The target is a MYND-type domain-containing protein from Meloidogyne, the root-knot nematodes. Its binding site centres on an exposed β-strand, flanked by charged side chains and by a helix bearing aromatic residues.

Target sequence: MLVFPQMEQSNVEKTAKEVEENVDEGGIRGKCVYCDKKAKVQCEECNKVGKEVLYCSEECLIKDKERHKIFCGIGFKETPGDEVLILVLPDNIETKPYLTKIQYTKGWKVNRKQLETILGETVFGRSYIDVNPRKNKNKHLGVVIGLVYRDDFSKDGSKLNPWVEKIKGNLKGHQWKGPIVAIKRQIGAENVLDIEPSDFTDIVDFFVDYTKKTSTMY

The starting design is a 70-residue minibinder: MKGVKIKVYIEDKFVIVEITKGGLTESREMKLDQEVEDVIERIPIPGKSPEVIEEVRKLVKEVLEEYRKQ

Modelled complex:
Amino acid sequence: MLVFPQMEQSNVEKTAKEVEENVDEGGIRGKCVYCDKKAKVQCEECNKVGKEVLYCSEECLIKDKERHKIFCGIGFKETPGDEVLILVLPDNIETKPYLTKIQYTKGWKVNRKQLETILGETVFGRSYIDVNPRKNKNKHLGVVIGLVYRDDFSKDGSKLNPWVEKIKGNLKGHQWKGPIVAIKRQIGAENVLDIEPSDFTDIVDFFVDYTKKTSTMY
Amino acid sequence: MKGVKIKVYIEDKFVIVEITKGGLTESREMKLDQEVEDVIERIPIPGKSPEVIEEVRKLVKEVLEEYRKQ
Repeated sequence: MLVFPQMEQSNVEKTAKEVEENVDEGGIRGKCVYCDKKAKVQCEECNKVGKEVLYCSEECLIKDKERHKIFCGIGFKETPGDEVLILVLPDNIETKPYLTKIQYTKGWKVNRKQLETILGETVFGRSYIDVNPRKNKNKHLGVVIGLVYRDDFSKDGSKLNPWVEKIKGNLKGHQWKGPIVAIKRQIGAENVLDIEPSDFTDIVDFFVDYTKKTSTMY
Repeated sequence: MKGVKIKVYIEDKFVIVEITKGGLTESREMKLDQEVEDVIERIPIPGKSPEVIEEVRKLVKEVLEEYRKQ
């Protein structure tokens, strides 16, 4: 787990776009989801559904294309103060990964029954992804993405997760099975945060890195 | 147990086994009436050395003994 200073809390603002209007020379403010440099271009498909997926260049857009396309065009809903957006990677190819609302209580606890319904299981395993500090404007508070999955997916008859398999491509390694949920949390503040398009890169990188680290076991 | 951190606690009537190695933290939940050996089989891959497994077994037993005294 990445250790962060615990000085200030709150994800100050995930959406720099709310501070700045579009301008004619690209109209884009924010950072490239691939390299974190100042953004100059965007994914137009995501823009059409009201979400910003930003790149510093066409080169980074192209380099990110394979990782991004699994999540491209996913619509986002505004969340009330007692709900949060989570990402679902379903266990079937007919259902594309999607964002959905889940209730949470004060702190960082999401509604367990809703989670049980999505995962089809009552006992969970978790893996934690540290989010790039540059994407978290409040650098004093760490942000992690918690992957939540069926506790016993290796033995309970769950099928390979086809979306993780697409992320892995030709890499051999750990076999993720069953549905998987991603929930974003702010460490130290005990707070849950909406999953944002910029988080998809961290999620993809995690699965790729995890697969590489486990390749000698398969 | 080089470079491995193990944390075992009870939350919301689950025993949580949390293992950190190489900057990666993973956890498994165990119901209070489950056998420790069932949970051990599910321990995340980075933490599955024999030494880690035995320490997890010890900590889970200790946490359950403490919980049942209350």

All structures and outcomes described here come from computational prediction, and none rests on a binding measurement.

In the starting model, the binder's third strand pairs with the target strand running from Phe124 to Tyr128. Nearby, the binder's Glu11 and Asp12 meet target Lys109, while its first helix reaches target Asp151, Asp152 and Lys155. Every edit is made in the binder, and each mutant is compared with the reference, the best design so far, which at first is the starting design.

## Mutant 1: p.Phe14Glu

Phe14, on the binder's second strand, rests against target Arg112 and Val123. With glutamate in its place, the design ranks lower. Glu14 only grazes Arg112 and the binder shifts, its Leu24 exchanging target Phe206 for Lys213. An acid beside an arginine might seem attractive, but no salt bridge forms, and the broad aromatic ring probably suits this surface better.

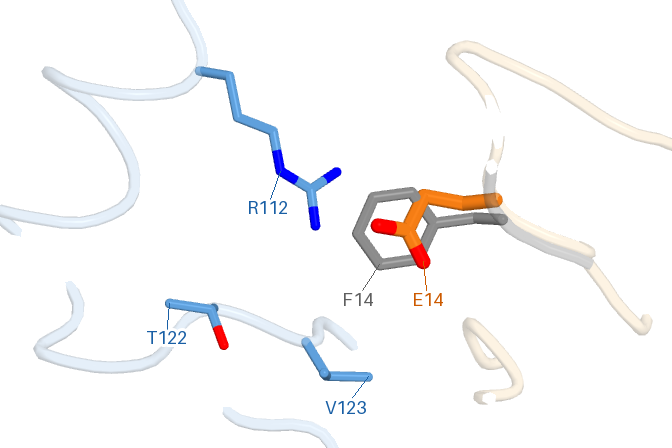
The p.Phe14Glu edit beside target Arg112, Thr122 and Val123, with the old side chain in gray, the new in orange and target residues in blue. Only one of the repeated predictions is pictured each time, with dashes for its possible hydrogen bonds; the description keeps to bonds found in a majority of the models.

## Mutant 2: p.Glu29Arg

Glu29, on the binder's third strand, forms salt bridges with target Arg112 and Arg126, and both touches Phe124 and hydrogen-bonds to its backbone. Predicted binding is far weaker with arginine, and the binder cannot be placed reliably. The likely cause is repulsion from the target arginines that the glutamate attracted.

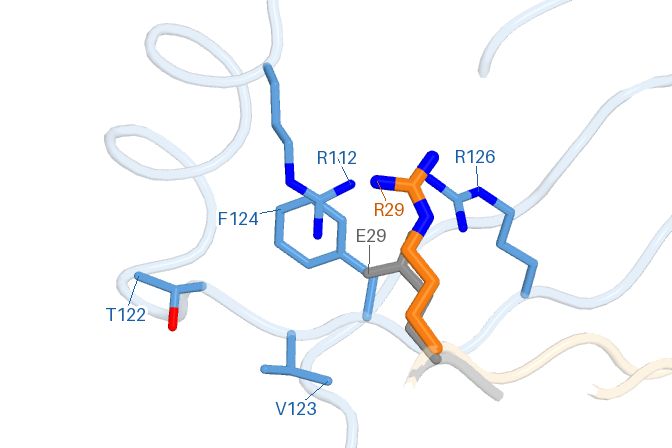
The p.Glu29Arg mutant laid onto the reference pose, near target Arg112, Phe124 and Arg126.

## Mutant 3: p.Arg28Lys

On the same binder strand, Arg28 lies against target Gly125, Tyr149 and Asp151 and hydrogen-bonds to Tyr149. The lysine mutant underperforms in silico. Lys28 still touches Gly125 and engages Asp151 through a salt bridge and a hydrogen bond to its backbone, but it loses Tyr149. Binder Arg42 also loses its salt bridge to target Asp152. Positive charge alone seems unable to replace arginine's flat, hydrogen-bonding guanidinium group.

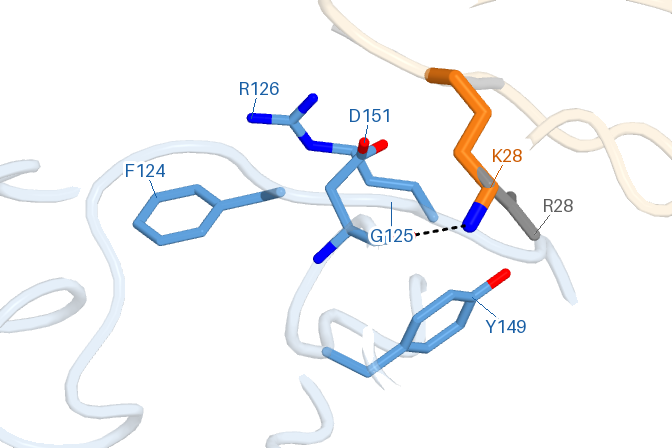
The p.Arg28Lys edit with target Gly125, Tyr149 and Asp151.

## Mutant 4: p.Arg28Ser

Serine now replaces binder Arg28, the partner of target Tyr149 and Asp151. This mutant ranks far lower and has no dependable bound arrangement. A short, neutral side chain presumably can neither reach the tyrosine nor complement the aspartate's charge.

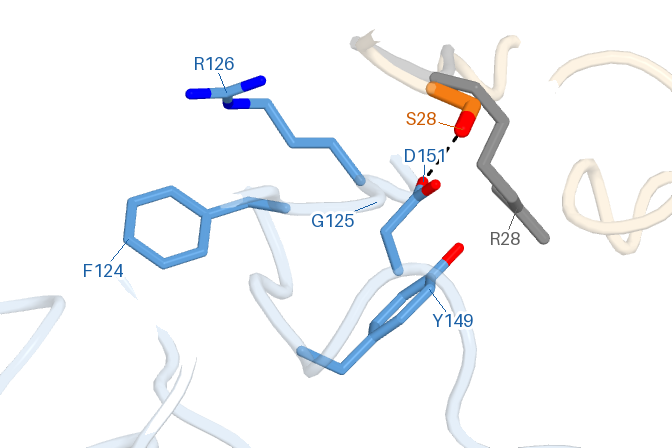
The p.Arg28Ser edit near target Gly125, Tyr149 and Asp151.

## Mutant 5: p.Ser27Trp

Binder Ser27 sits within the paired strand, its backbone hydrogen-bonded to that of target Arg126. With tryptophan here, the modelled interface deteriorates sharply, leaving the binder's position uncertain. Although the original contact uses only the backbone, a bulky indole may keep the strands from approaching closely enough to pair.

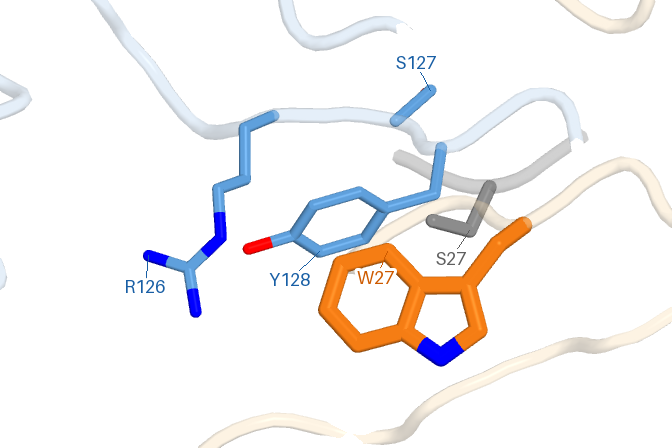
The p.Ser27Trp edit alongside target Arg126, Ser127 and Tyr128.

## Mutant 6: p.Leu24Val

Early in the binder's third strand, Leu24 nestles against the rings of target Phe206 and Tyr210. Predicted binding is weaker with valine. Val24 still touches both rings; elsewhere, binder Arg28 gains a hydrogen bond to the target Asp151 backbone and binder Arg42 loses its salt bridge to Asp152. The shorter side chain may fill the aromatic patch less well, though the contacts do not settle this.

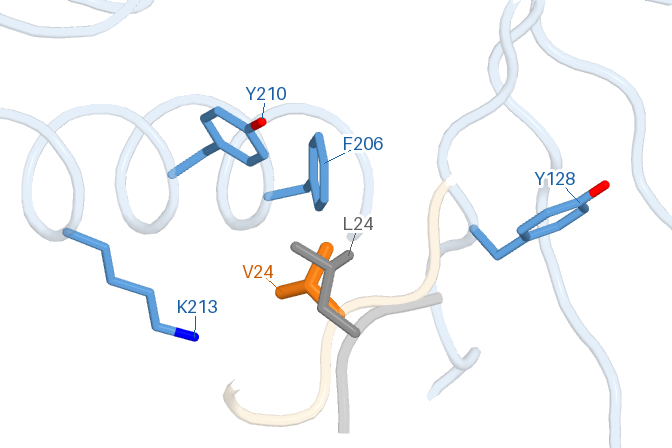
The p.Leu24Val edit with target Tyr128, Phe206, Tyr210 and Lys213.

## Mutant 7: p.Arg28Asn

This edit puts asparagine where binder Arg28 stretches across target Gly125 to Tyr149 and Asp151. The mutant underperforms in silico by a wide margin, and no trustworthy complex emerges. Together with lysine and serine, it suggests that length and positive charge preserve part of arginine's contribution, whereas polarity alone does little.

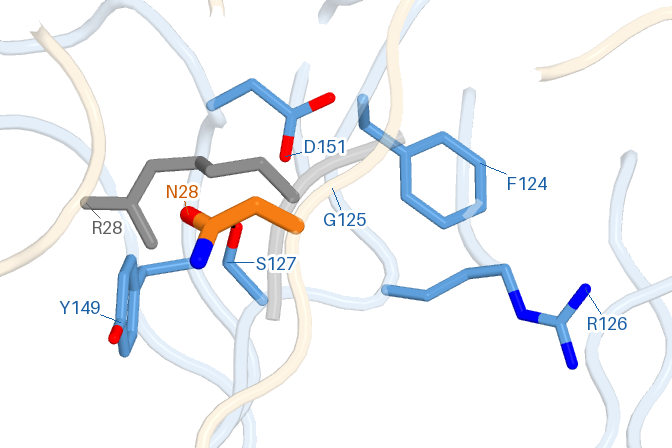
The p.Arg28Asn edit among target Gly125, Ser127, Tyr149 and Asp151.

## Mutant 8: p.Glu11Val

Glu11, on the binder's first strand, makes a salt bridge with target Lys109. The valine mutant ranks far lower, with no well-defined placement on the target. Valine cannot pair with the lysine's charge, so this interaction may be an important anchor despite lying outside the paired strands.

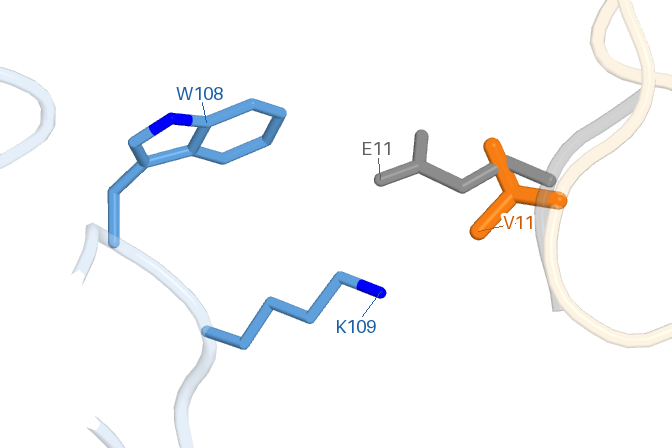
The p.Glu11Val mutant superposed on the reference pose, beside target Trp108 and Lys109.

## Mutant 9: p.Val39Leu

Val39 belongs to the binder's first helix and has no persistent contact with the target. The leucine mutant outperforms the reference in silico and takes its place. Leu39 makes no lasting target contact either, and the model loses both the backbone pairing of binder Glu29 with target Phe124 and the salt bridge of binder Arg42 with target Asp152. The contacts do not explain the gain. Leucine may help internally, since it favors helices more than valine does and fills more space.

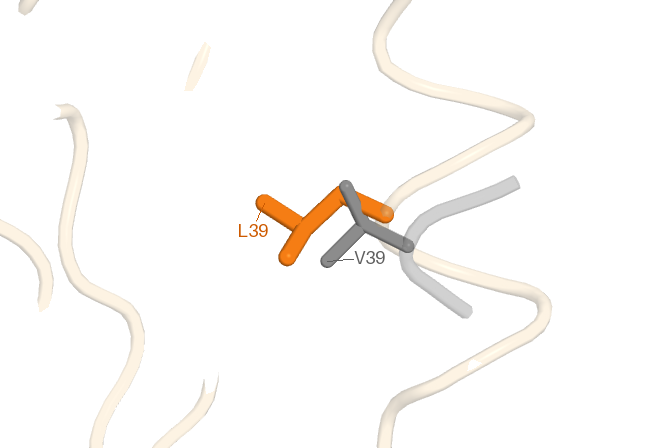
The p.Val39Leu edit, with no target residue close enough to be drawn.

## Mutant 10: p.Glu29Asp

In the reference, now carrying Leu39, binder Glu29 bridges target Arg112 and Arg126, touches Val123 and Phe124, and hydrogen-bonds to the Phe124 backbone. The modelled interface deteriorates with aspartate. Asp29 keeps the salt bridges and pairs backbone to backbone with Phe124, but the Val123 contact disappears and the binder moves. The shorter acid apparently reaches the arginines only at some cost to the overall fit.

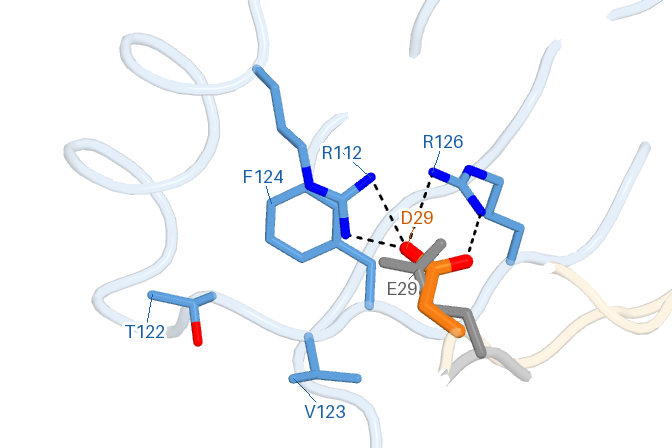
The p.Glu29Asp edit with target Arg112, Val123, Phe124 and Arg126.

## Mutant 11: p.Phe14Tyr

Binder Phe14 leans on target Arg112 in the current reference, and tyrosine adds a hydroxyl to its ring. Predicted binding is essentially unchanged, so the edit is not retained. Tyr14 keeps the contact and adds hydrogen bonds to Arg112 and to the backbone of target Thr122. These may merely replace bonds that the same groups would make with water.

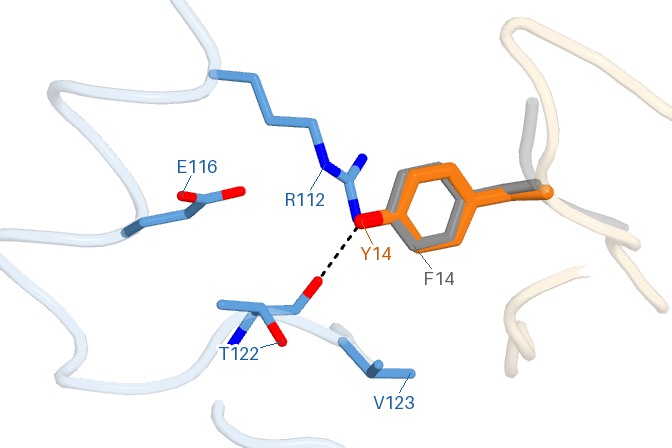
The p.Phe14Tyr edit near target Arg112, Glu116, Thr122 and Val123.

## Mutant 12: p.Pro46Ile

Pro46 lies in a binder loop and does not consistently touch the target. With isoleucine, the design ranks higher and becomes the reference, carrying p.Val39Leu/p.Pro46Ile. Ile46 meets target Met217 and the adjacent binder Ile45 gains contact with target Tyr218, although binder Arg28 no longer lies flush against Tyr149. The gain plausibly comes from burying nonpolar surface at the target's C-terminal end, perhaps helped by releasing proline's constraint on the loop.

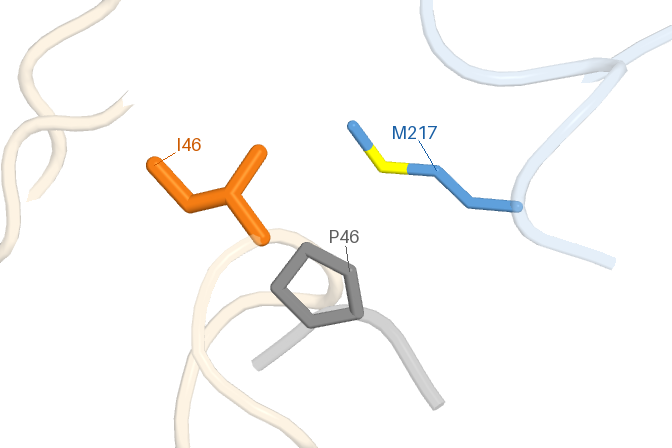
The p.Pro46Ile edit beside target Met217, with the previous binder laid onto the new pose.

## Mutant 13: p.Glu29Gln

Glutamine keeps the length of binder Glu29 without the charge that pairs it with target Arg112 and Arg126. Predicted binding is much weaker. Gln29 hydrogen-bonds to Arg112 and the Phe124 backbone and touches Val123 and Phe124, but the salt bridges are gone. Binder Ile45 and Ile46 also lose target Tyr218 and Met217, respectively. Because the side chain's shape changes so little, charge is probably the main requirement here.

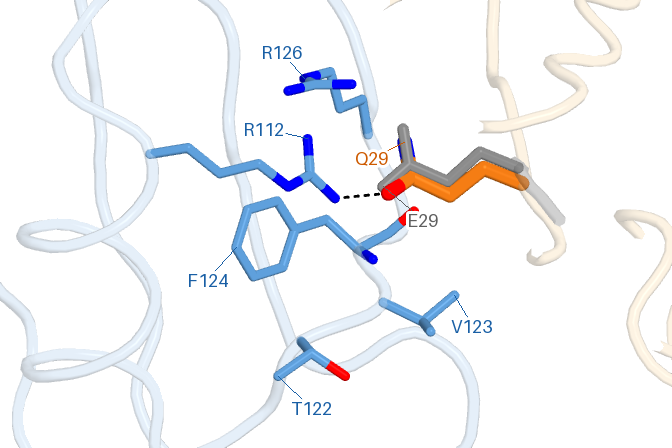
The p.Glu29Gln edit among target Arg112, Val123, Phe124 and Arg126.

## Mutant 14: p.Phe14Tyr

Tyrosine again replaces binder Phe14 against target Arg112, this time with Ile46 present. The mutant ranks about level with the reference, which keeps phenylalanine. Tyr14 once more hydrogen-bonds to Arg112 and the Thr122 backbone, while binder Ile46 loses touch with target Met217. In both backgrounds, the ring appears to matter more than the hydroxyl.

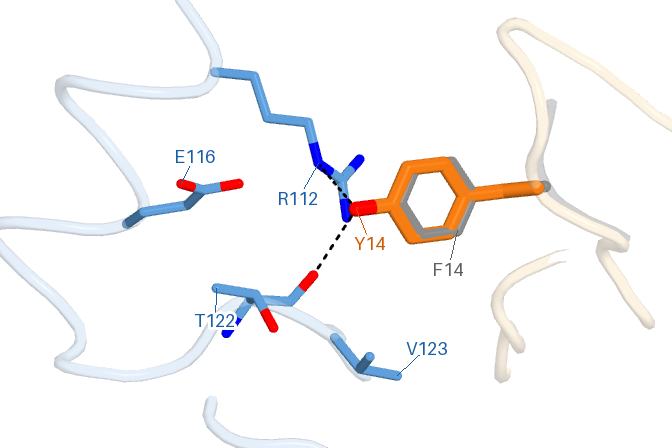
The p.Phe14Tyr edit with target Arg112, Glu116, Thr122 and Val123.

## Mutant 15: p.Glu29Lys

Lysine takes the place of binder Glu29, which contacts target Arg112, Phe124 and Arg126. The mutant underperforms severely in silico, and its docking is unresolved. As with arginine at this position, a positive side chain is probably repelled by the basic patch.

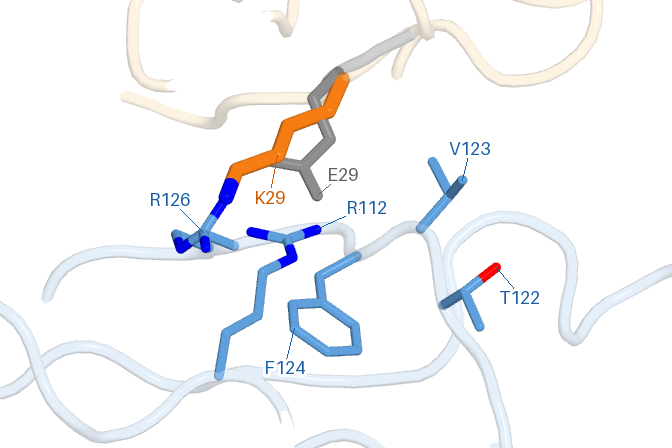
The p.Glu29Lys mutant overlaid on the reference pose, near target Arg112, Phe124 and Arg126.

## Mutant 16: p.Glu26Lys

Glu26, on the binder's third strand, fits against target Ser127 and Tyr210 and hydrogen-bonds to each. With lysine the design ranks far lower, and the prediction offers no credible binding geometry. Glutamate can accept hydrogen bonds from these hydroxyl groups, whereas the longer, positively charged lysine can only donate them, which may explain the loss.

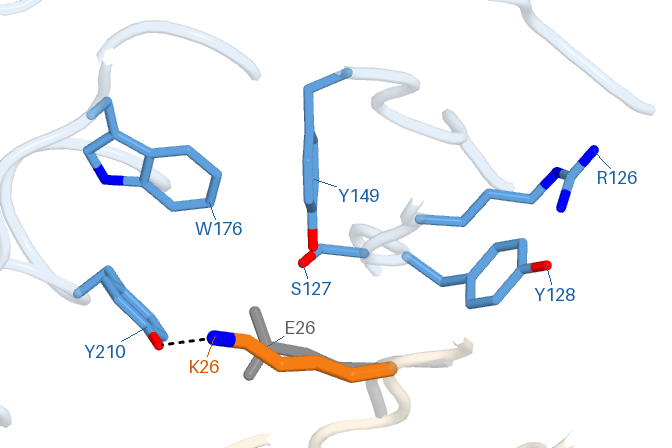
The p.Glu26Lys edit with target Ser127, Tyr149, Trp176 and Tyr210.

## The final design and the target's preferences

The best design overall is p.Val39Leu/p.Pro46Ile, which ranks far higher than the starting design and has a confidently predicted interface.

Final sequence: MKGVKIKVYIEDKFVIVEITKGGLTESREMKLDQEVEDLIERIPIIGKSPEVIEEVRKLVKEVLEEYRKQ

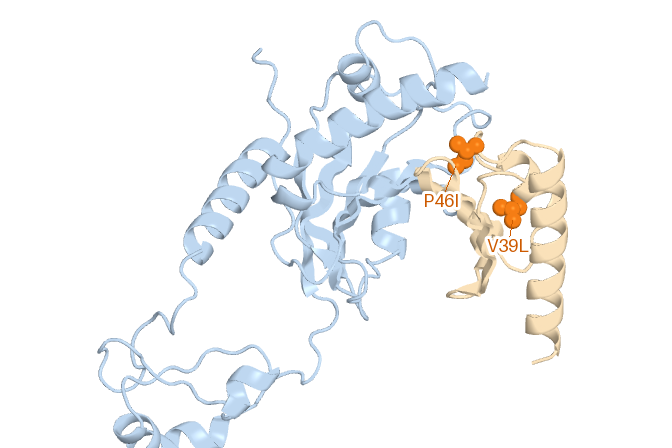
The whole final complex, with the target in pale blue, the binder in pale orange and the side chains changed by p.Val39Leu/p.Pro46Ile as orange spheres.

The predictions favor a binder that extends the target's sheet, with the backbones of binder Thr25 and Ser27 paired to target Tyr128 and Arg126. Along this binder strand, they prefer leucine at 24 against target Phe206 and Tyr210, glutamate at 26 for Ser127 and Tyr210, and arginine at 28 for Tyr149 and Asp151. Position 29 calls for a negative charge with glutamate's reach, facing target Arg112 and Arg126.

Around the strand, the models favor an acid at binder position 11 for target Lys109, and either phenylalanine or tyrosine at 14 against target Arg112. Both gains arise at positions that initially lack stable target contacts: leucine at 39 in the helix, and isoleucine at 46, where the binder loop presents a hydrophobic surface to target Met217 and Tyr218.

The predictions most strongly disfavor removing the negative charge at binder positions 11 or 29, placing a positive one at 26 or 29, putting a short neutral residue at 28, or introducing tryptophan's bulk at 27. Even conservative replacements at 24, 28 and 29 weaken predicted binding, as does exchanging the ring at 14 for an acid.